How does a binder grip a surface where greasy aromatic rings lie beside acidic side chains and a glycine-rich loop that offers little but backbone? That is the problem posed by this site on ribosomal silencing factor RsfS from an Anaerolineae bacterium. All structures and outcomes here are computed predictions, not experimental measurements.

The target: MTTPVQEQKTVAAGAAGAASLTSTELAHKIIDLVEDKQASNITLLDLRQISVLADYFVICTSESDRQTAAIVDSVAMDLKRGGTRPLNPAEGGKGAGWTLLDFADVVLHVFDPTTRQFYNLEELWKDAPVVVKIQ

The starting nanobody: QVKLEESGGGLVQAGGSLRLSCAASGRSISDYNMGWFRQTPGKERELVAAILREGDSAHYADSVKGRFTISRDNAKSTVYLQMNSLKPEDTAVYYCAAHEPITGSTYWGPGTQVTVSS

In silico complex, binder last:
């Protein structure tokens, strides 16, 4: 019988809209954006019951630095137009194979295939429900 | 190609601190994503902290964020893990690892035991 928390949880509101996306709405919007840029192995992890820092991780695979840039630019620009900005600039080194956009309640992780396997965030968060899985 | 050796593990009281070092030989660590992983018996190794090649971006498992700091010194070919406010659940074998994204190659150290007593 604990329901009020979901209504209080919001991500940063944009200039165009006072109504902010919930973390769930933001996560699904990010999934649509990465899928449009043909990211693969898209996984949505629900961290709400196991983390105090984030509600969701979106994890996806990119096959090239160019595709990674397209994914990251698309997500950042689309959300910016809706008034949502990441806490920091996209994180990751040139050629590192892991890029992160942190929107506080939702974190996007874009990996190349071998870097995804190496860090294996899914194993670290194996207790988190998998809400979406797109090949 | 690169060889890794961890040091600095040991027994520590809860709330205490340890600093792990990972010395690399053979090649510069500037070419590698580096990470600290840990493993308890019967479980797979899991990421604790990562520091990416170039740019020194660092990432942390949620359970250690704010308590642990990864850093590297390319001139000394050494990666560090400063572990503060240690808890009994941090008890594990800690492994240093290097990953070269271009080739997909991964290299592991032999590990160092950290034991946190309550």
């Amino acid at each position: 019988m604990t329901t009020p928390v979901q209504e209080q949880k919001t991500v940063a509101a944009g200039a165009a809209g006072a109504a902010s996306l919930t973390s769930t709405e933001l996560a699904h919007k990010i999934i649509d954006l990465v899928e449009d840029k043909q990211a693969s192995n898209i996984t949505l992890l629900d961290l709400r019951q196991i983390s105090v820092l984030a509600d969701y991780f979106v994890i996806c695979t990119s096959e090239s630095d160019r595709q990674t840039a397209a994914i990251v630019d698309s997500v950042a620009m689309d959300l910016k137009r809706g008034g949502t900005r990441p806490l920091n600039p996209a994180e990751g080194g040139k050629g590192a194979g892991w890029t992160l956009l942190d929107f506080a309640d939702v974190v996007l992780h874009v990996f190349d295939p071998t870097t995804r396997q190496f860090y294996n965030l899914e194993e670290l968060w194996k207790d988190a429900p998998v809400v979406v899985k797109i090949q | 190609q690169v060889k890794l050796e961890e040091s600095g593990g040991g027994l520590v009281q809860a709330g205490g601190s340890l600093r792990l070092s990972c010395a690399a030989s053979g090649r510069s660590i500037s070419d590698y994503n580096m990470g600290w992983f840990r493993q308890t018996p019967g479980k797979e190794r899991e990421l604790v902290a990562a520091i990416l090649r170039e740019g020194d971006s660092a990432h942390y498992a949620d359970s250690v964020k704010g308590r642990f700091t990864i850093s590297r010194d390319n001139a000394k070919s050494t990666v560090y893990l400063q572990m503060n406010s240690l808890k009994p659940e941090d008890t594990a074998v800690y492994y240093c690892a290097a990953h070269e994204p271009i080739t997909g190659s991964t290299y592991w150290g032999p590990g160092t035991q950290v034991t946190v007593s309550s």

Numbering runs sequentially along each chain, not by an antibody scheme, and residues are the binder's unless marked as the target's. Each trial alters the baseline, the best design so far.

The first trial makes p.Ile102Tyr and p.Ser105Asn in CDR3, where neither original residue steadily touches the target. Is predicted binding up, down or flat?

Up, and both changes enter the baseline. Tyr102 hydrogen-bonds to target Asp65, rests against target Asp112 and bonds through its backbone to target Thr114. Asn105 makes no lasting contact, so the tyrosine's new polar links are the likelier cause.

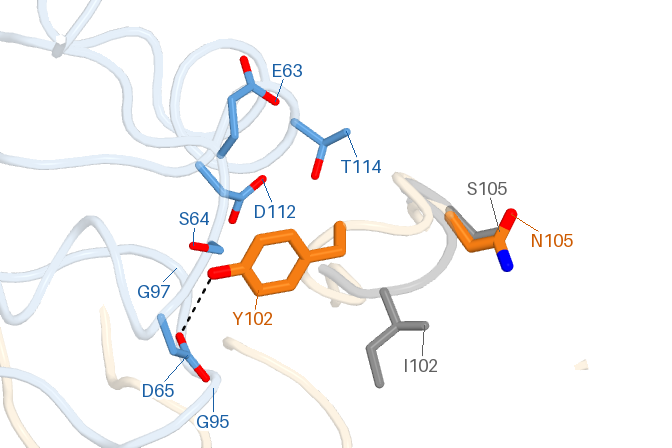
Changes p.Ile102Tyr and p.Ser105Asn, with old side chains in gray overlaid on the new pose, new ones in orange, and target residues including Asp65, Asp112 and Thr114 in blue. Each close-up shows one of several predicted models, with close polar atoms joined by dashes; the description keeps to bonds found in a majority of the models.

Asn33 in CDR1 hydrogen-bonds to the backbone of target Ala96 and touches target Tyr119, while Ser57 in CDR2 bonds to the backbone of target Gly92. How is p.Asn33Leu with p.Ser57Lys predicted to fare against the baseline?

Far worse, and the pair is dropped. The variant cannot be placed reliably on the target. Losing short polar side chains that reach the loop's backbone may explain this, though either change could be responsible.

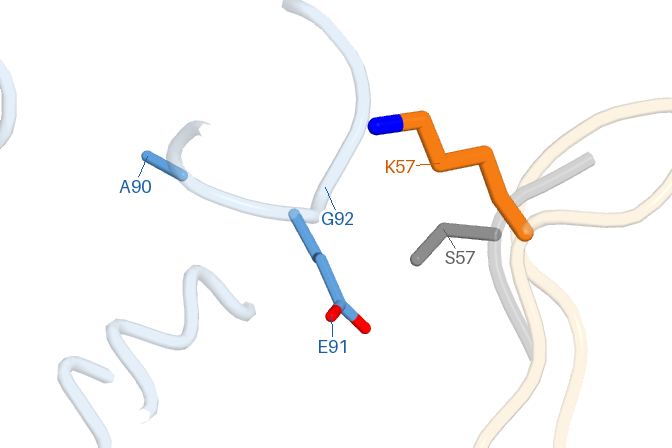
Change p.Ser57Lys, overlaid on the earlier pose, near target Ala90, Glu91 and Gly92.

In CDR3, His99 hydrogen-bonds to target Thr114 and lies against target Thr115 and Phe118; Gly104 only grazes target Thr114. Do p.His99Phe and p.Gly104Ala raise or lower predicted affinity?

They lower it sharply and are discarded. No dependable pose emerges. Phenylalanine keeps a ring but lacks histidine's nitrogens, so the missing hydrogen bond is a plausible cause.

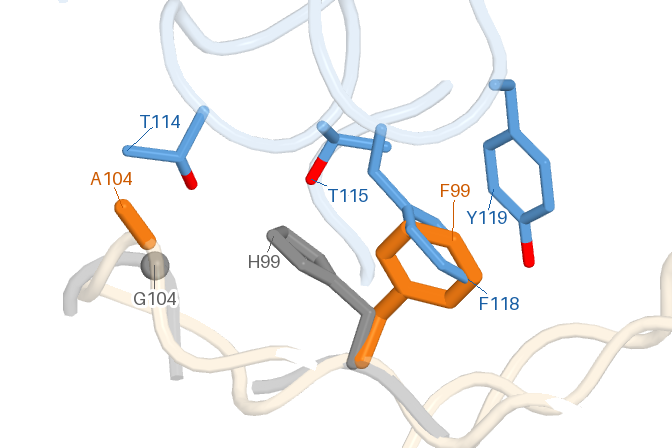
Changes p.His99Phe and p.Gly104Ala, overlaid on the earlier pose, near target Thr114, Thr115 and Phe118.

Ser28 in CDR1 has no steady contact, and Gly104 still just brushes target Thr114. Relative to the baseline, would you expect p.Ser28Thr with p.Gly104Asp to lose or gain affinity?

It gains predicted affinity and becomes the baseline. Neither new residue adds a contact, but Tyr102 now reaches the backbone of target Asp65, and the Thr103 backbone bonds to target Thr114. Replacing a flexible glycine may help settle CDR3.

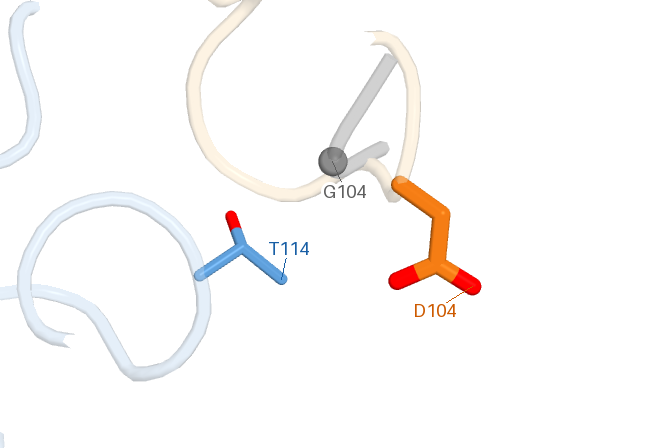
Change p.Gly104Asp beside target Thr114.

Next, p.Asn33Leu is paired with p.Tyr102Phe. Asn33 engages target Ala96 and Tyr119, while Tyr102 touches target Ser64 and hydrogen-bonds to target Asp65, Asp112 and Thr114. Does modelled binding go up, go down or stay flat?

Far down, so the baseline stands. The complex has no trustworthy pose. Both changes remove hydrogen-bonding groups, but Leu33 has accompanied a large loss before, so the value of the tyrosine hydroxyl remains uncertain.

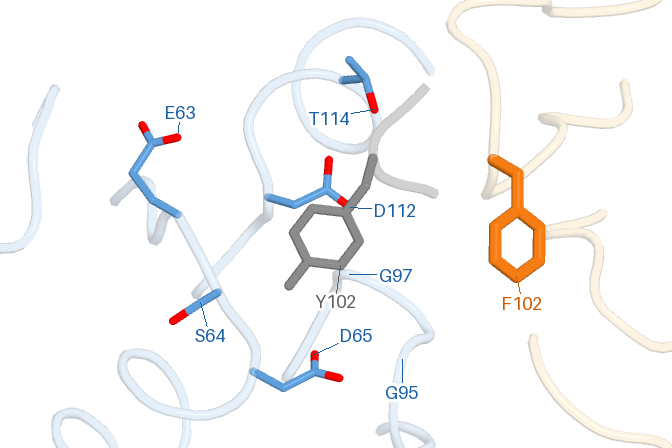
Change p.Tyr102Phe, overlaid on the earlier pose, near target Ser64, Asp65 and Asp112.

In CDR3, Glu100 skims target Thr114 and Thr106 leans on target Phe118. How does p.Glu100Asp with p.Thr106Ile fare in the prediction?

Much worse, and neither change is kept. Without a reliable pose, contacts cannot explain the loss. Isoleucine might crowd the ring, or the shorter acid might disturb the loop.

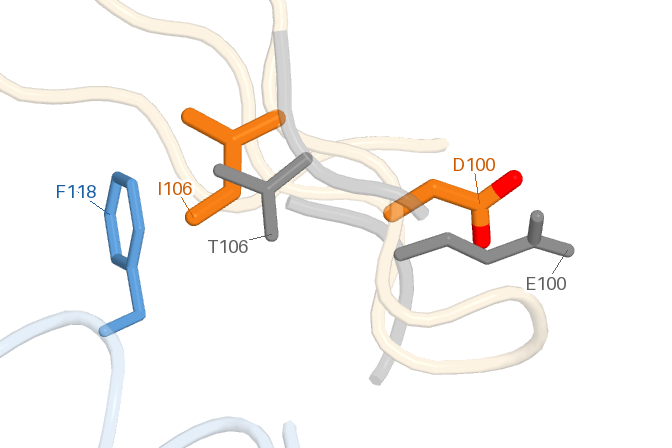
Changes p.Thr106Ile and p.Glu100Asp with target Phe118.

His59 in CDR2 sits against target Trp98, and Ala97 in CDR3 against target Phe118. With p.His59Met and p.Ala97Leu, does the binder gain or lose predicted affinity?

It loses heavily, leaving the baseline unchanged. No convincing binding arrangement is found. Greasy side chains often suit aromatic neighbors, but leucine may need more room than the alanine site offers.

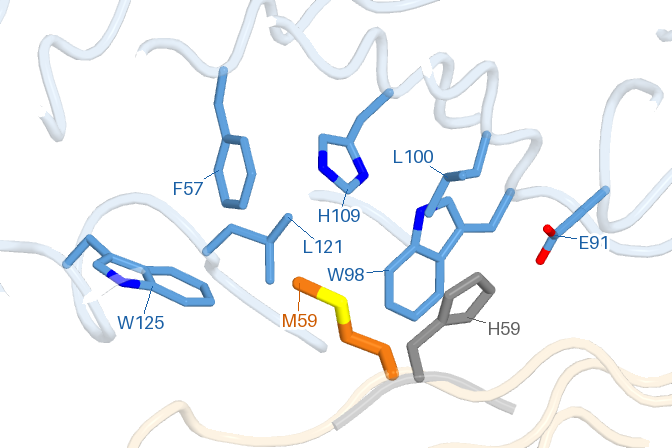
Change p.His59Met among target Phe57, Trp98, Leu100 and His109.

The pair p.His59Arg and p.Thr106Val again alters residues touching target Trp98 and Phe118, respectively. Is computed affinity lost or gained relative to the baseline?

Much is lost, and the pair is set aside. The pose is again uncertain. Arginine replaces a compact ring with a long cation, while valine keeps threonine's shape without its hydroxyl. The ring or the hydroxyl may matter, but neither is tested alone.

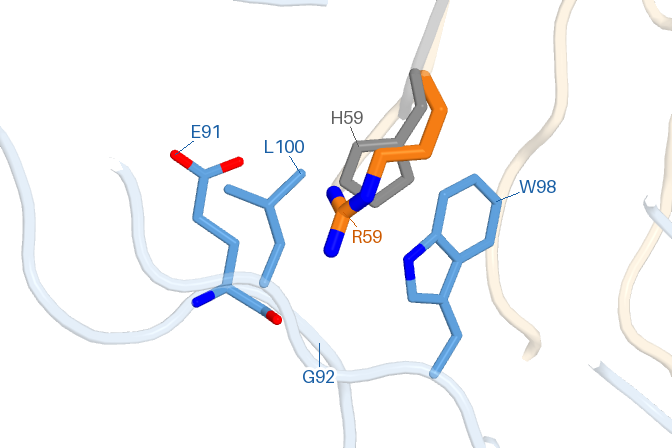
Change p.His59Arg, overlaid on the earlier pose, near target Glu91, Trp98 and Leu100.

Leu52 in CDR2 touches target Trp98, and Tyr102 bonds to target Asp65 by its side chain and to target Asp112 and Thr114 by its backbone. After p.Leu52Ile and p.Tyr102His, is predicted binding up, down or flat?

Up, and both carry forward. Ile52 contacts target Glu91, Gly92, Trp98 and Leu100. His102 keeps the backbone bonds, and its side chain bonds to both target Asp65 and Asp112. Broader packing and a ring with two nitrogens facing two acids could each contribute.

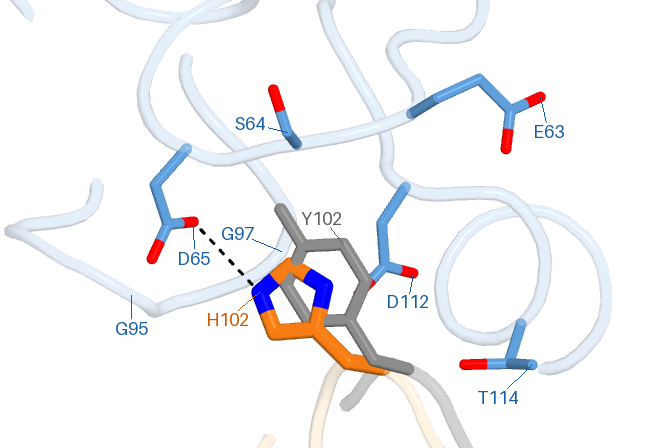
Change p.Tyr102His near target Asp65, Asp112 and Thr114.

In CDR2, Arg53 bonds to the backbone of target Lys94 and touches target Ala96, while Gly55 grazes target Glu91. How is p.Arg53Gln with p.Gly55Ser expected to fare?

Far worse, so the baseline holds. Gln53 keeps only the contact with target Ala96, Ser55 brushes target Gly92, and Glu54 loses its backbone bond to that glycine. The turn probably slips out of alignment with the target loop.

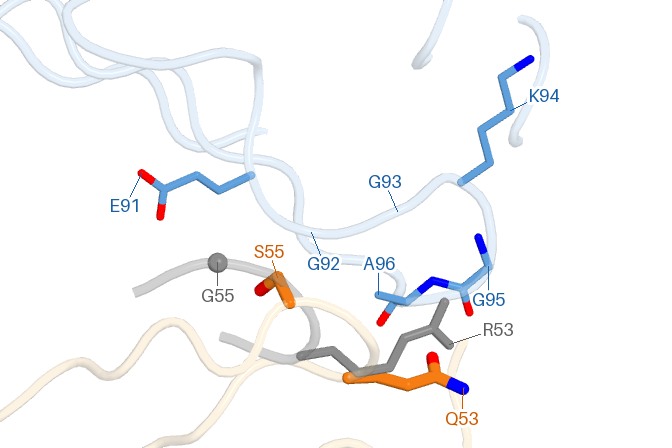
Changes p.Arg53Gln and p.Gly55Ser along target residues Glu91 to Ala96.

The backbone of Asp56 in CDR2 bonds to target Glu91, and Asp104 lightly touches target Thr114. Do p.Asp56Ile and p.Asp104Ser bring a gain or a loss of predicted affinity?

A large loss, and both are dropped. Ser104 keeps the light touch, but Ile56 scarcely meets target Glu91, and Ile52 loses it too. Branched isoleucine may disfavor the turn's shape, which would cost even a backbone bond.

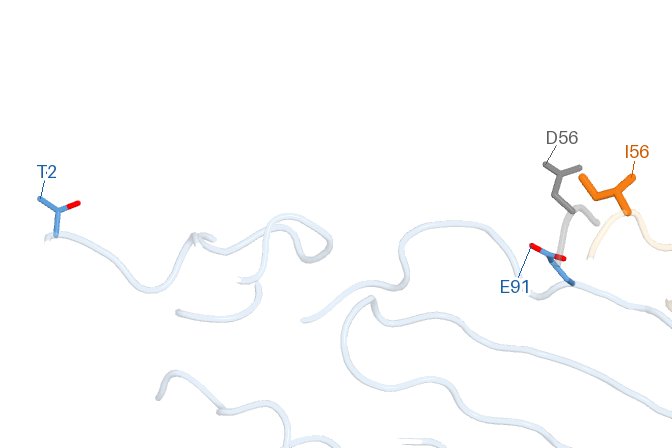
Change p.Asp56Ile with target Thr2 and Glu91.

Asn33 now hydrogen-bonds to target Ala96 and Thr115 and nestles against target Phe118 and Tyr119. Ser57 bonds to target Glu91 through both side chain and backbone. Would p.Asn33Met with p.Ser57Asn lose or gain modelled affinity against the baseline?

It loses a great deal and is not kept. No credible pose results. Methionine, like leucine, cannot reproduce the amide's hydrogen bonds, although replacing Ser57 may also hurt.

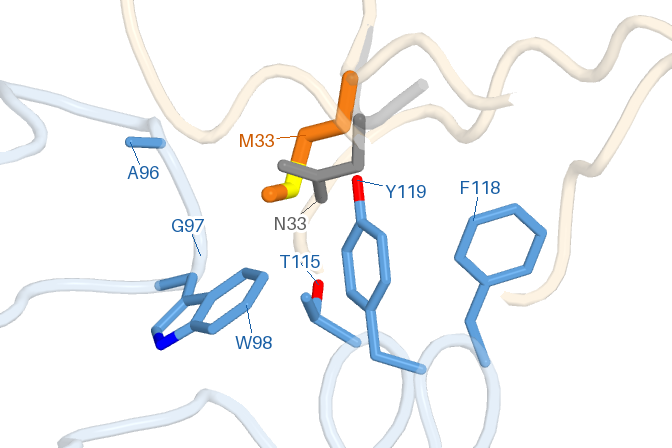
Change p.Asn33Met among target Ala96, Thr115, Phe118 and Tyr119.

Glu54 in CDR2 pairs backbone to backbone with target Gly92 and touches target Gly93, while His102 bridges target Asp65 and Asp112. Where does predicted binding go after p.Glu54Thr and p.His102Gly: up, down or nowhere?

Steeply down, and the baseline stays. Thr54 only skims the target loop, and Gly102 retains just a backbone bond to target Thr114. Two separate anchors appear to weaken together.

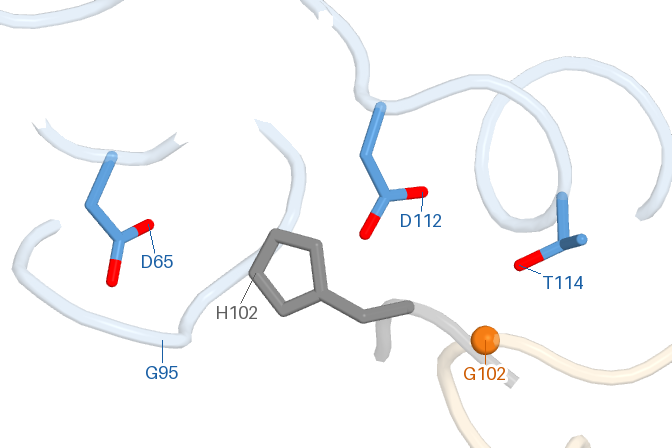
Change p.His102Gly near target Asp65, Asp112 and Thr114.

The backbone of Met34 in CDR1 bonds to target Tyr119, and Ala50 in CDR2 lies against target Trp98 and Tyr119. How does p.Met34Val with p.Ala50Phe compare with the baseline?

It is predicted to fare far worse and is discarded. Phe50 touches the same rings, but Val34 lacks the backbone bond, and Asn33 loses target Thr115 and Phe118. The added bulk may wedge the surfaces apart.

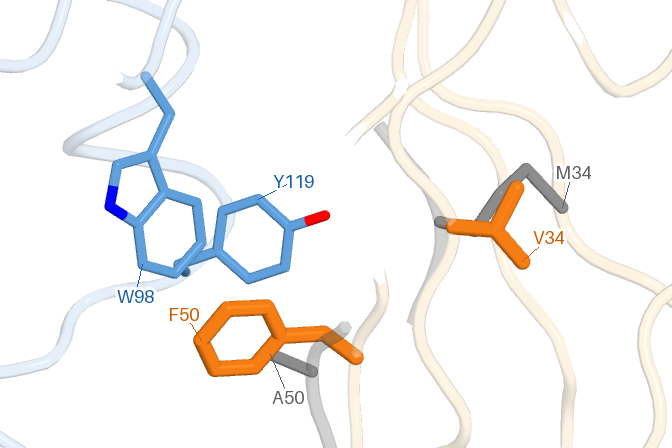
Changes p.Ala50Phe and p.Met34Val beside target Trp98 and Tyr119.

Gly55 brushes target Glu91, to which Ser57 hydrogen-bonds. Does the variant with p.Gly55Pro and p.Ser57Leu gain or lose computed affinity?

It loses by a wide margin and is set aside. Pro55 meets target Gly92, and Leu57 rests on target Glu91 and Leu100, but the serine's hydrogen bonds vanish and Asn33 again loses target Thr115 and Phe118. The new packing apparently fails to compensate, and proline may strain the turn.

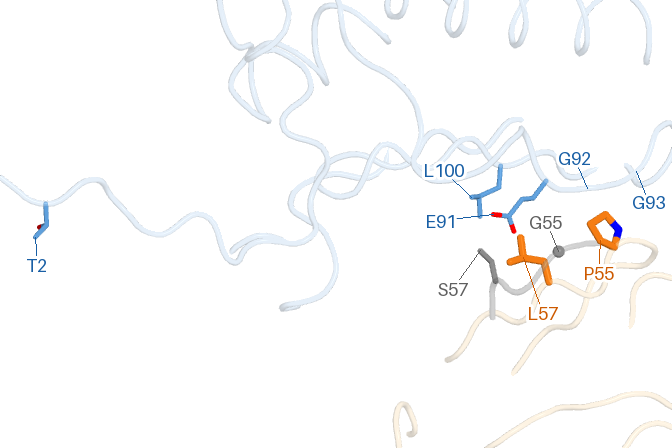
Changes p.Ser57Leu and p.Gly55Pro near target Glu91, Gly92 and Leu100.

The best design overall carries p.Ser28Thr, p.Leu52Ile, p.Ile102His, p.Gly104Asp and p.Ser105Asn. It is predicted to bind far better than the start, with a confidently modelled interface.

Its sequence: QVKLEESGGGLVQAGGSLRLSCAASGRTISDYNMGWFRQTPGKERELVAAIIREGDSAHYADSVKGRFTISRDNAKSTVYLQMNSLKPEDTAVYYCAAHEPHTDNTYWGPGTQVTVSS

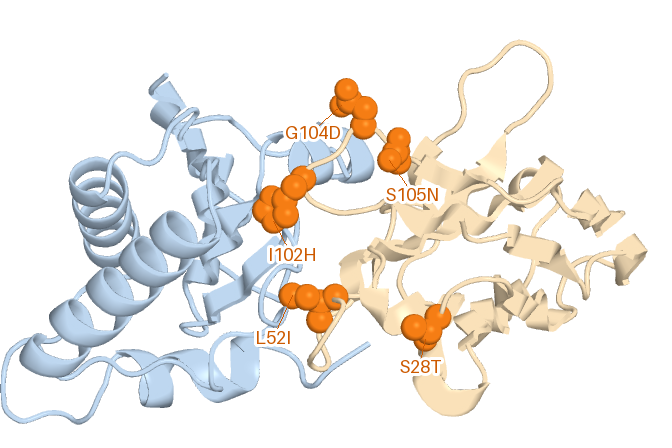
The final complex, with the target pale blue, the binder pale orange and side chains that differ from the start as orange spheres.

The predictions favor compact side chains against this target's rings and well-placed hydrogen bonds around them, though paired changes make each position's role an inference. Target Trp98, Phe118 and Tyr119 are covered by small Ala50, Ala97 and Thr106, branched Ile52 and the His59 ring, helped by framework Phe37 and Leu47. Polar anchoring comes from the Asn33 amide, His99 at target Thr114, and a hydrogen-bond donor at binder position 102 facing target Asp65 and Asp112. From Arg53 to Ser57, CDR2 follows the target's glycine-rich loop, apparently helped by arginine's reach, a flexible Gly55 and serine's hydroxyl. The predictions argue against replacing polar anchors with greasy residues, enlarging the two alanines or remodelling that CDR2 turn.